A nanobody against the UPF0147 protein JW754_03795

The starting nanobody uses all three CDR loops to lie against a largely helical face of its target, the UPF0147 protein JW754_03795. All structures and binding effects here are computed and would need testing by experiment.

Target sequence: MTDKVKEAIELLEGILNDRGVPRNIKSSIEESMSTLNDPEESENVKLSTVISILDDASNDPNISLYARTKMWDVVSKLEELNR

Starting nanobody, numbered sequentially along the chain: QVQLQESGGGLVAAGGSLRLSCAASGNTFSILTMGWYRQAPGKERELVASITYAGSANYADSVKGRFTISRDNAKNTVYLAMASLKPEDTAVYYCAASTRYLPPDRARGAEAWDYWGQGTQVTVSS

Folding the sequences together gives this model.
């Protein structure tokens, strides 16, 4: 597990531990955690997949501004890891 | 594959403390969730505590406030600090590990865990 993947896991757990994030979004992120842990997939694909999942979740019209902002902050950090 | 080895069990007087350790070896980078189960004679194996990669912990109600789970990702080791031990804590304690993220706020059956240790006996005398 590379340092970038380790950092991504910690960022995603930050969302999962946030009481302001809806359960359906947490469920999507929980499933994506297994993708990050796939040893047969490249680091860039792992990070891009997770970013895509978060971006799709952040477009849900029913989430609060707080939850959307939290996810956008994490997406920004993941994009910096995946440059 | 991953191999789990528990240590730190033994005999202790009621009210005493023990610290269990479980070292993981092999392909440990695949482990996201670790935990401790216990099984008393004649009873089913039950979850005691679990901990995620980033350190989020969950505890059985019977041990909350007395037991603390922690992990050292650099050493691939999970710990269970047990305080205020009671005779009902007497059991074989098993380390478990999963390649999946197991949410700390939900109960999980034993089938969710990919790897198990051989167990360490904890005996609490009255």
């Amino acid at each position: 597990m590379t340092d970038k993947v380790k950092e991504a896991i910690e960022l995603l757990e930050g969302i999962l531990n946030d009481r302001g994030v809806p359960r359906n979004i947490k469920s999507s992120i929980e499933e994506s955690m297994s993708t990050l842990n796939d040893p047969e997939e490249s680091e860039n694909v792992k990070l891009s997949t997770v970013i895509s999942i978060l971006d799709d979740a952040s477009n849900d019209p029913n989430i609060s501004l707080y939850a959307r902002t939290k996810m956008w902050d994490v997406v920004s950090k993941l994009e910096e890891l995946n440059r | 594959q991953v191999q789990l080895q528990e240590s730190g069990g033994g005999l202790v007087a009621a009210g005493g403390s023990l610290r269990l350790s479980c070292a993981a070896s092999g392909n440990t980078f695949s482990i996201l969730t670790m935990g401790w189960y216990r099984q008393a004679p004649g009873k089913e194996r039950e979850l005691v505590a679990s901990i995620t990669y980033a350190g989020s912990a969950n505890y059985a109600d019977s041990v909350k406030g007395r037991f603390t789970i922690s992990r050292d990702n650099a050493k691939n080791t999970v710990y269970l600090a047990m305080a205020s031990l009671k005779p009902e804590d007497t059991a074989v304690y098993y380390c478990a590990a999963s390649t999946r993220y197991l949410p700390p706020d939900r109960a999980r059956g034993a089938e969710a865990w990919d790897y198990w240790g051989q167990g360490t006996q904890v005996t609490v005398s009255s």

In CDR1, Phe29 rests on target Met1 and Pro39, and Leu32 on target Met33 and Asn37. CDR2 hydrogen-bonds to target Glu13 and Asn17. In CDR3, Tyr101 lies across target Glu13, Leu16, Glu30 and Met33, while Arg106 forms a salt bridge with Glu30. Every replacement below is in the nanobody.

1. Tyr53Leu replaces a ring that packs on target Lys6 and Ile9, and Arg100Thr a residue with no steady contact. With both, the complex is predicted to be more stable, and this becomes the current lead. The nanobody shifts: Leu53 meets target Ile9 and Asn37 and keeps its backbone hydrogen bond to Glu13, while Thr100 grazes Glu30. The backbone bond to target Asn37 passes from Ser30 to Phe29. The smaller leucine may permit this reseating, though either replacement could be responsible.

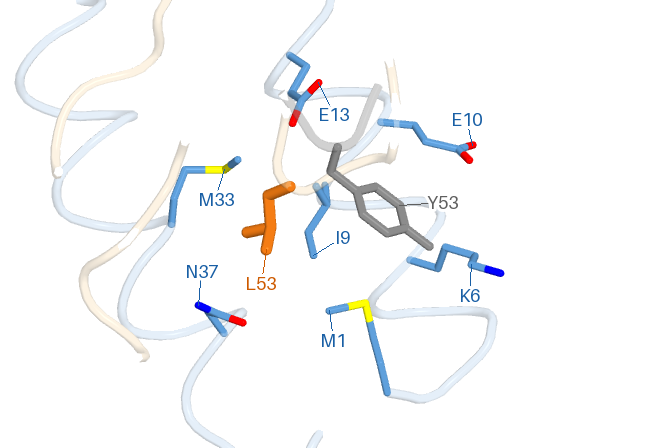
Tyr53Leu near target Lys6, Ile9 and Asn37, with the old side chain gray, the new one orange and target residues blue. Throughout, dashed lines are the polar contacts of just the one model drawn; the text counts only contacts that most of the models share.

2. Phe29His alters the ring now against target Asn37 and Asp38, and Tyr101Trp the one spanning Glu13, Leu16, Asn17 and Glu30. The nanobody is predicted to bind more readily, and the lead takes both. His29 adds a backbone hydrogen bond to target Ser34, and Trp101 bonds to Glu13 instead of Asn17. Histidine plausibly suits its polar surroundings better than phenylalanine, but its share is not isolated.

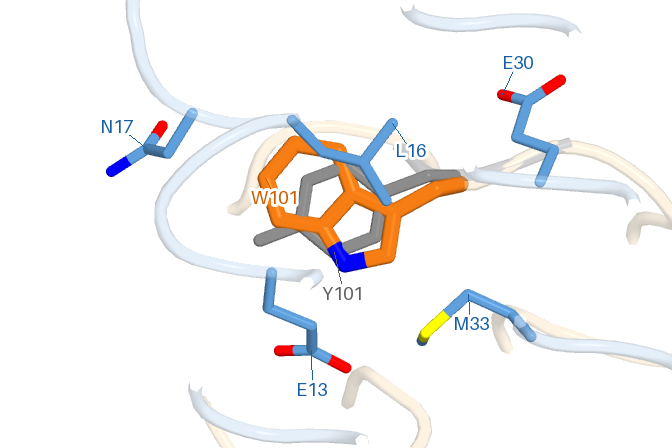
Tyr101Trp among target Glu13, Leu16, Asn17 and Glu30.

3. Trp101Tyr reverts the residue bonded to target Glu13, and Arg106Gly removes a positive charge now near target Arg19. With these installed, the nanobody should be a superior binder by prediction, and it becomes the lead. Tyr101 regains its hydrogen bond to target Asn17 and also packs on Met33, Ala54 gains a backbone bond to target Lys6, and Gly106 makes no steady contact. Relief of charge repulsion and a better-fitting ring may both contribute.

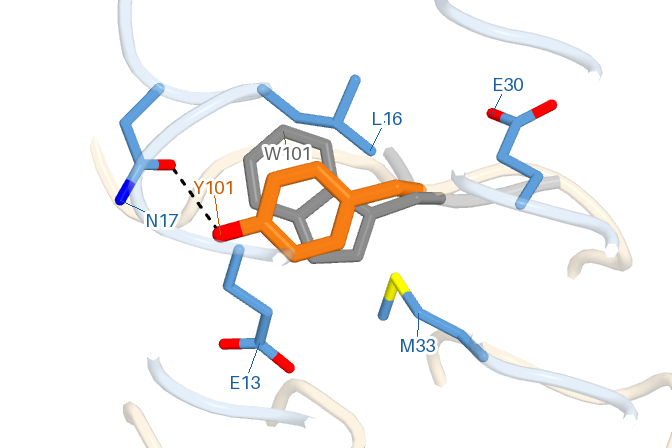
Trp101Tyr beside target Leu16, Asn17 and Met33.

4. Thr52Ile and Tyr101Trp replace residues that hydrogen-bond to target Glu13 and Asn17, respectively. The modelled complex is far less stable, and the lead stands. Ile52 merely packs on target Glu13, and Trp101 bonds to that glutamate but loses Asn17 and Glu30. Putting hydrocarbon where a hydroxyl met a carboxylate is probably costly.

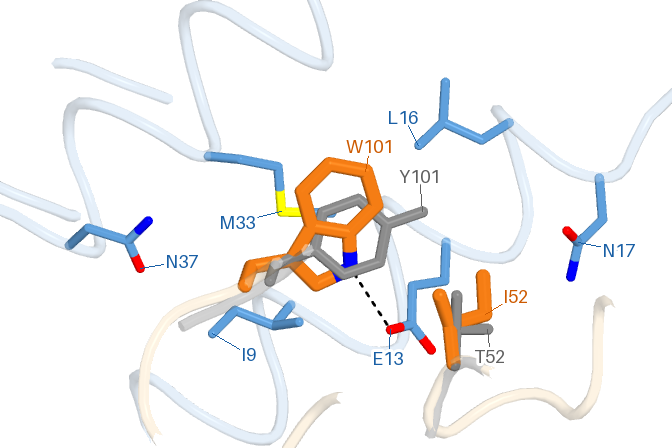
Tyr101Trp and Thr52Ile near target Glu13 and Asn17, with the old binder laid onto the new pose.

5. His29Ser shortens the residue against target Asn37 and Asp38, while Leu53Phe enlarges the one on Ile9, Met33 and Asn37. The nanobody is predicted to bind far less readily. The pose moves, with Ser29 on target Met1, Phe53 reaching Met1, Lys6 and Glu10, and Leu32 leaving target Glu30 and Met33. The ring may be too bulky for leucine's place, though losing histidine could also drive the shift.

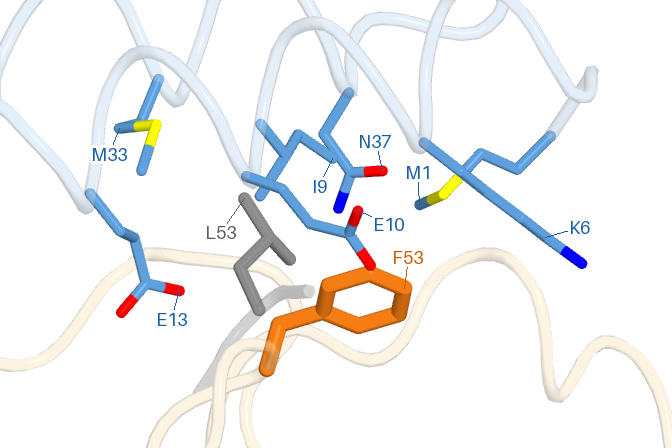
Leu53Phe among target Met1, Lys6, Ile9 and Glu10.

6. Ile31Leu changes a residue that just brushes target Asn37, and Tyr101Trp again replaces the partner of target Asn17. The pair gives an inferior predicted binder. Leu31 has no steady contact, and Trp101 keeps broad packing but bonds to target Glu13 instead. Backbone bonds to target Ser34 and Lys6 disappear. Tryptophan seems to fit less well than tyrosine, and the milder loss than in design 4 hints that Thr52Ile did harm there.

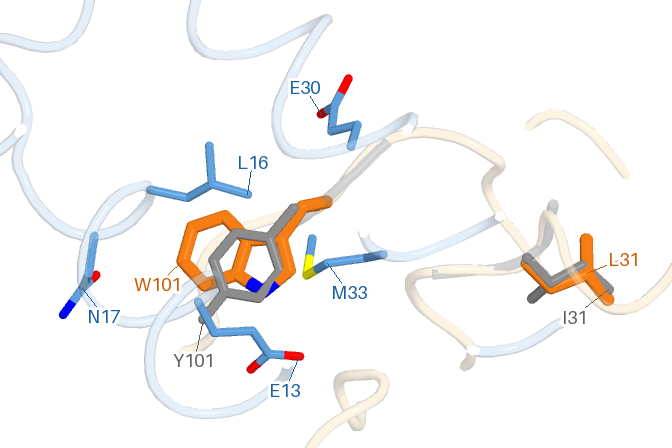
Tyr101Trp and Ile31Leu, shown with target Glu13, Asn17 and Met33.

7. His29Gly strips the side chain from a residue bonded through its backbone to target Ser34 and Asn37, and Leu53His puts a polar ring by Ile9 and Met33. The complex is expected to be far less stable. No reliable pose emerges, so any explanation is tentative, but glycine may loosen CDR1 while histidine suits the nonpolar patch poorly.

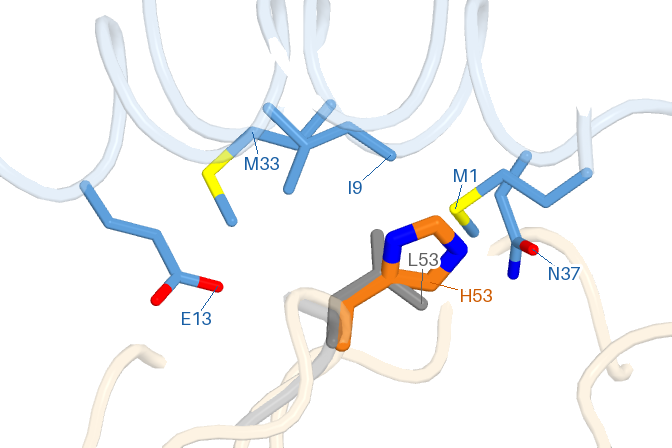
Leu53His near target Ile9 and Met33, laid onto the earlier pose.

8. Leu53Asn and Tyr101Lys replace the residues covering target Ile9, Leu16 and Met33. Predicted binding falls sharply. The placement is uncertain, so no new contacts can be assigned. Lysine might seem a match for the nearby glutamates, but both replacements probably sacrifice hydrophobic packing.

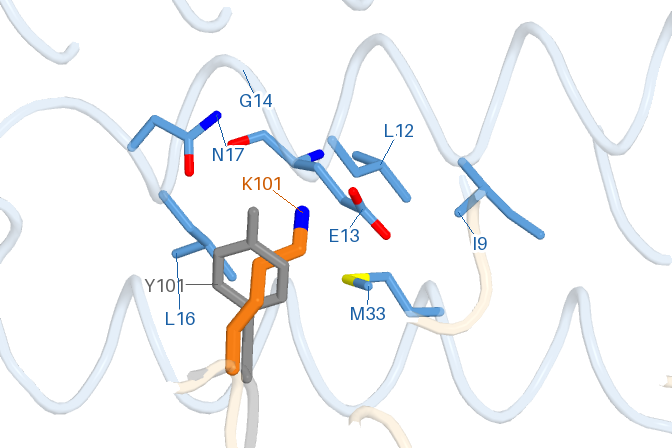
Tyr101Lys near target Glu13, Leu16 and Met33, laid onto the earlier pose.

9. His29Glu puts an acid at the contact with target Asp38, and Leu53Tyr restores the original ring in place of the leucine on Ile9, Met33 and Asn37. With both installed, the computed binder is far inferior. Glu29 bonds to the backbone of target Met1, Tyr53 keeps only Ile9, and Ser30 bonds to target Asn37 as it did at the start. The shift resembles design 5, suggesting that large rings at 53 favor the old seating, although both designs also lose His29.

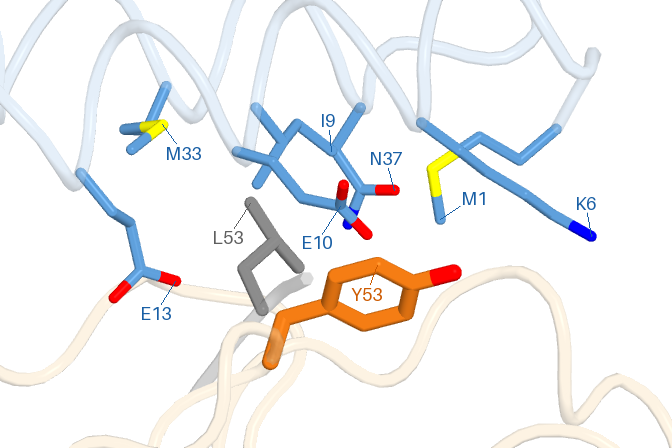
Leu53Tyr near target Ile9, Glu13 and Met33.

10. His29Glu, at the contact with target Asn37 and Asp38, now comes with Leu32Gly, which removes the side chain on Glu30 and Met33. The complex is predicted to be much less stable, and it has no well-defined arrangement. Repulsion from target Asp38 and lost cover for Met33 are both plausible causes.

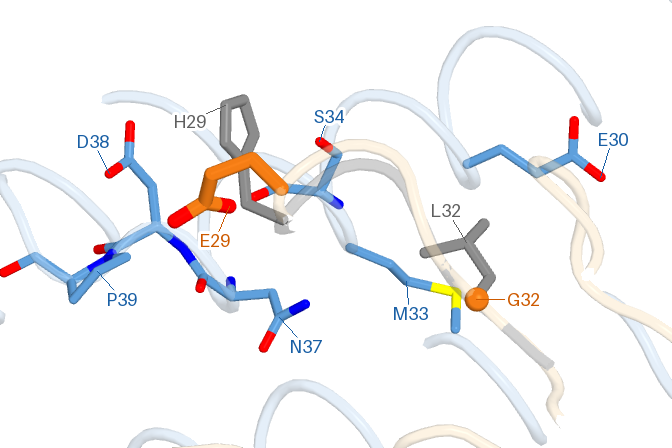
His29Glu and Leu32Gly near target Met33 and Asp38, laid onto the earlier pose.

11. Leu32Asp and Leu53Gln change the two leucines that share target Met33. This nanobody is expected to bind much less readily, and its position cannot be fixed. Polar groups are likely poor partners for the methionine, and Asp32 would also bring negative charge toward target Glu30.

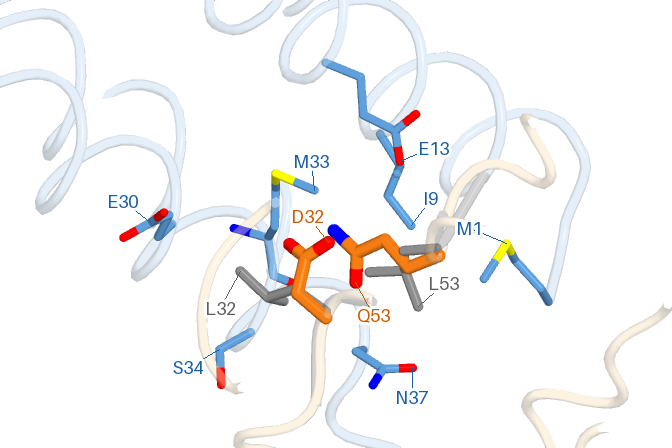
Leu53Gln and Leu32Asp around target Ile9, Glu30 and Met33, laid onto the earlier pose.

12. His29Asp alters the contact with target Asn37 and Asp38, and Tyr101Leu replaces the ring stretching from Glu13 to Met33. The prediction is a greatly inferior binder, without a dependable pose. Leucine is hydrophobic but lacks tyrosine's reach and its hydroxyl for target Asn17, while the aspartate may repel Asp38.

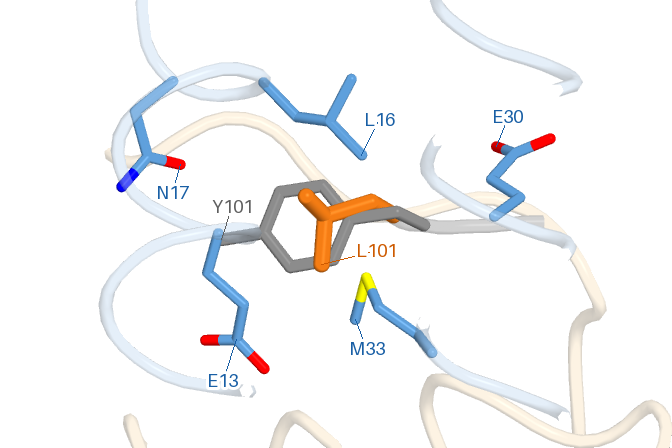
Tyr101Leu among target Leu16, Asn17 and Met33, laid onto the earlier pose.

13. Leu53Glu charges the residue on target Ile9 and Met33, and Ala54Gly trims the methyl on Glu10. Together they make the modelled complex far less stable and leave its geometry unresolved. Glutamate would sit on a nonpolar patch close to target Glu13, and glycine may slacken a loop whose backbone bonds to Lys6 and Glu13.

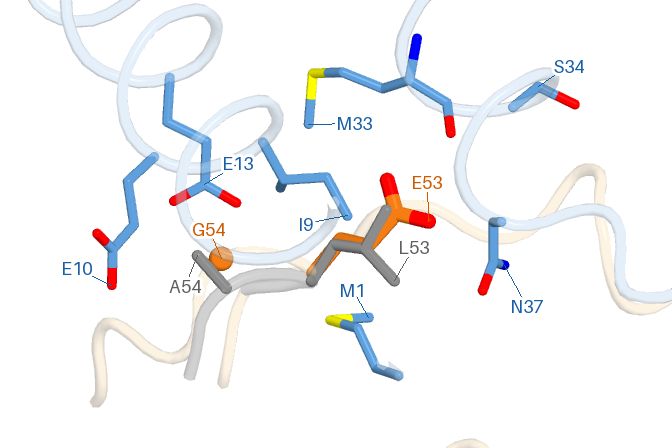
Leu53Glu and Ala54Gly near target Ile9, Glu10 and Glu13, laid onto the earlier pose.

14. His29Gln replaces the ring on target Asn37 and Asp38, and Tyr101Arg the ring between Glu13 and Glu30. The nanobody is predicted to bind far less readily, with no trustworthy docking. As with lysine, a positive charge at 101 does not rescue the design, perhaps because ring shape matters more at both positions.

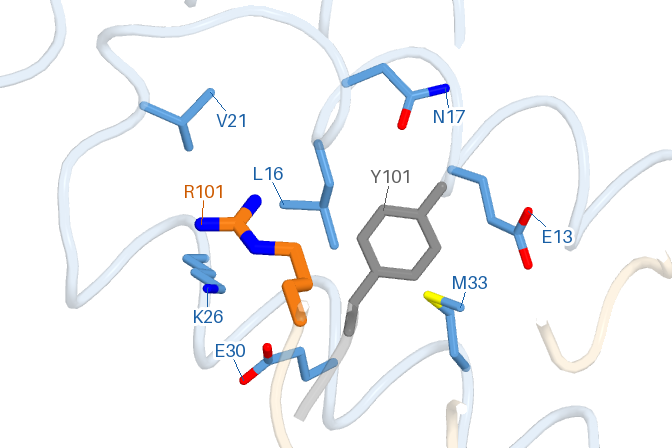
Tyr101Arg near target Glu13, Leu16 and Glu30, laid onto the earlier pose.

15. His29Ser shrinks the residue on target Asn37 and Asp38, and Leu32Ile moves the branch point of the side chain on Glu30 and Met33. The result is a much poorer predicted binder. With no settled pose, contacts cannot explain it. Isoleucine looks conservative, but its effect cannot be separated from the loss of histidine.

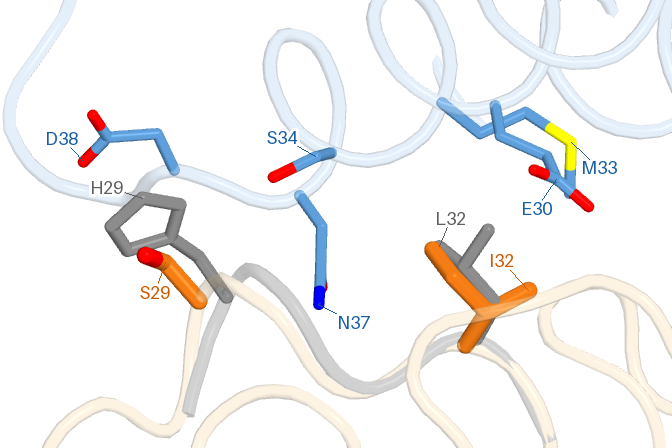
His29Ser and Leu32Ile near target Met33 and Asn37, laid onto the earlier pose.

16. Ala54Lys lengthens the small residue against target Glu10, and Tyr101Asn shortens the large one over Leu16 and Met33. The complex is computed to be far less stable, and no clear binding mode appears. Lysine could pair with target Glu10 but might crowd the helix or repel Lys6, while asparagine would cover little of tyrosine's footprint.

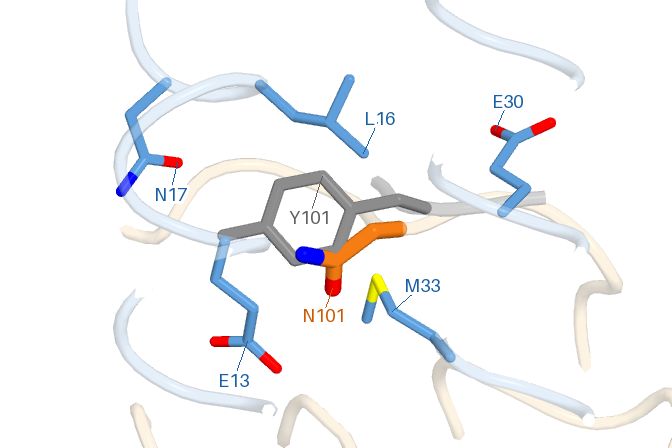
Tyr101Asn near target Leu16, Asn17 and Met33, laid onto the earlier pose.

17. His29Ser again changes the contact with target Asn37 and Asp38, this time with Leu32Pro at the contact with Glu30 and Met33. Expected binding drops steeply, and the pose is undetermined. Proline may distort CDR1 as well as give up leucine's packing.

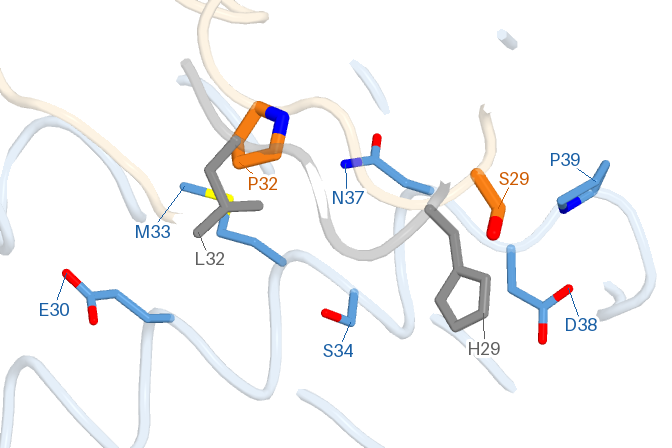
His29Ser and Leu32Pro near target Glu30, Met33 and Asn37.

Design 3 is the best overall, carrying Phe29His, Tyr53Leu, Arg100Thr and Arg106Gly. It is predicted to bind far better than the start, and its interface is modelled with confidence.

Final sequence: QVQLQESGGGLVAAGGSLRLSCAASGNTHSILTMGWYRQAPGKERELVASITLAGSANYADSVKGRFTISRDNAKNTVYLAMASLKPEDTAVYYCAASTTYLPPDGARGAEAWDYWGQGTQVTVSS

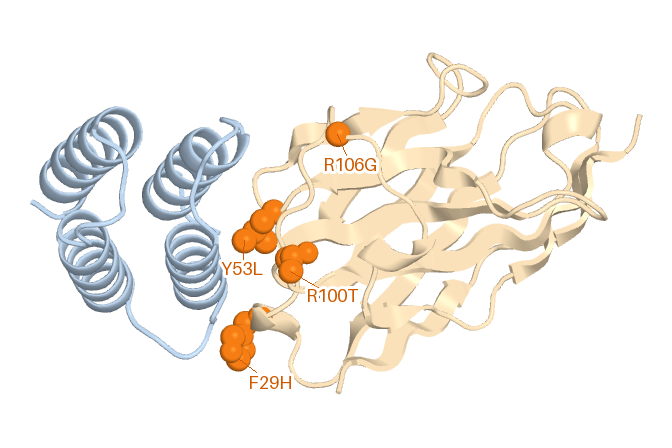
The whole final complex, with the target pale blue, the binder pale orange and side chains that differ from the start as orange spheres.

The predictions favor a binder that covers target Ile9, Leu16 and Met33 with hydrophobic side chains and hydrogen-bonds to the polar residues around them. That means leucines at 32 and 53, and at 101 a tyrosine, which both packs broadly and bonds to target Asn17. Histidine at 29 suits the edge at target Ser34, Asn37 and Asp38. Target Glu13 is best served by a hydroxyl at 52 and the backbone of 53 and 54, with a small side chain at 54.

The predictions disfavor large rings at 53, polar or charged substitutes for the leucines, nonaromatic residues at 101, acids facing target Glu30 or Asp38, and probably positive charge near target Arg19. Because replacements always come in pairs, these preferences for individual positions remain inferences.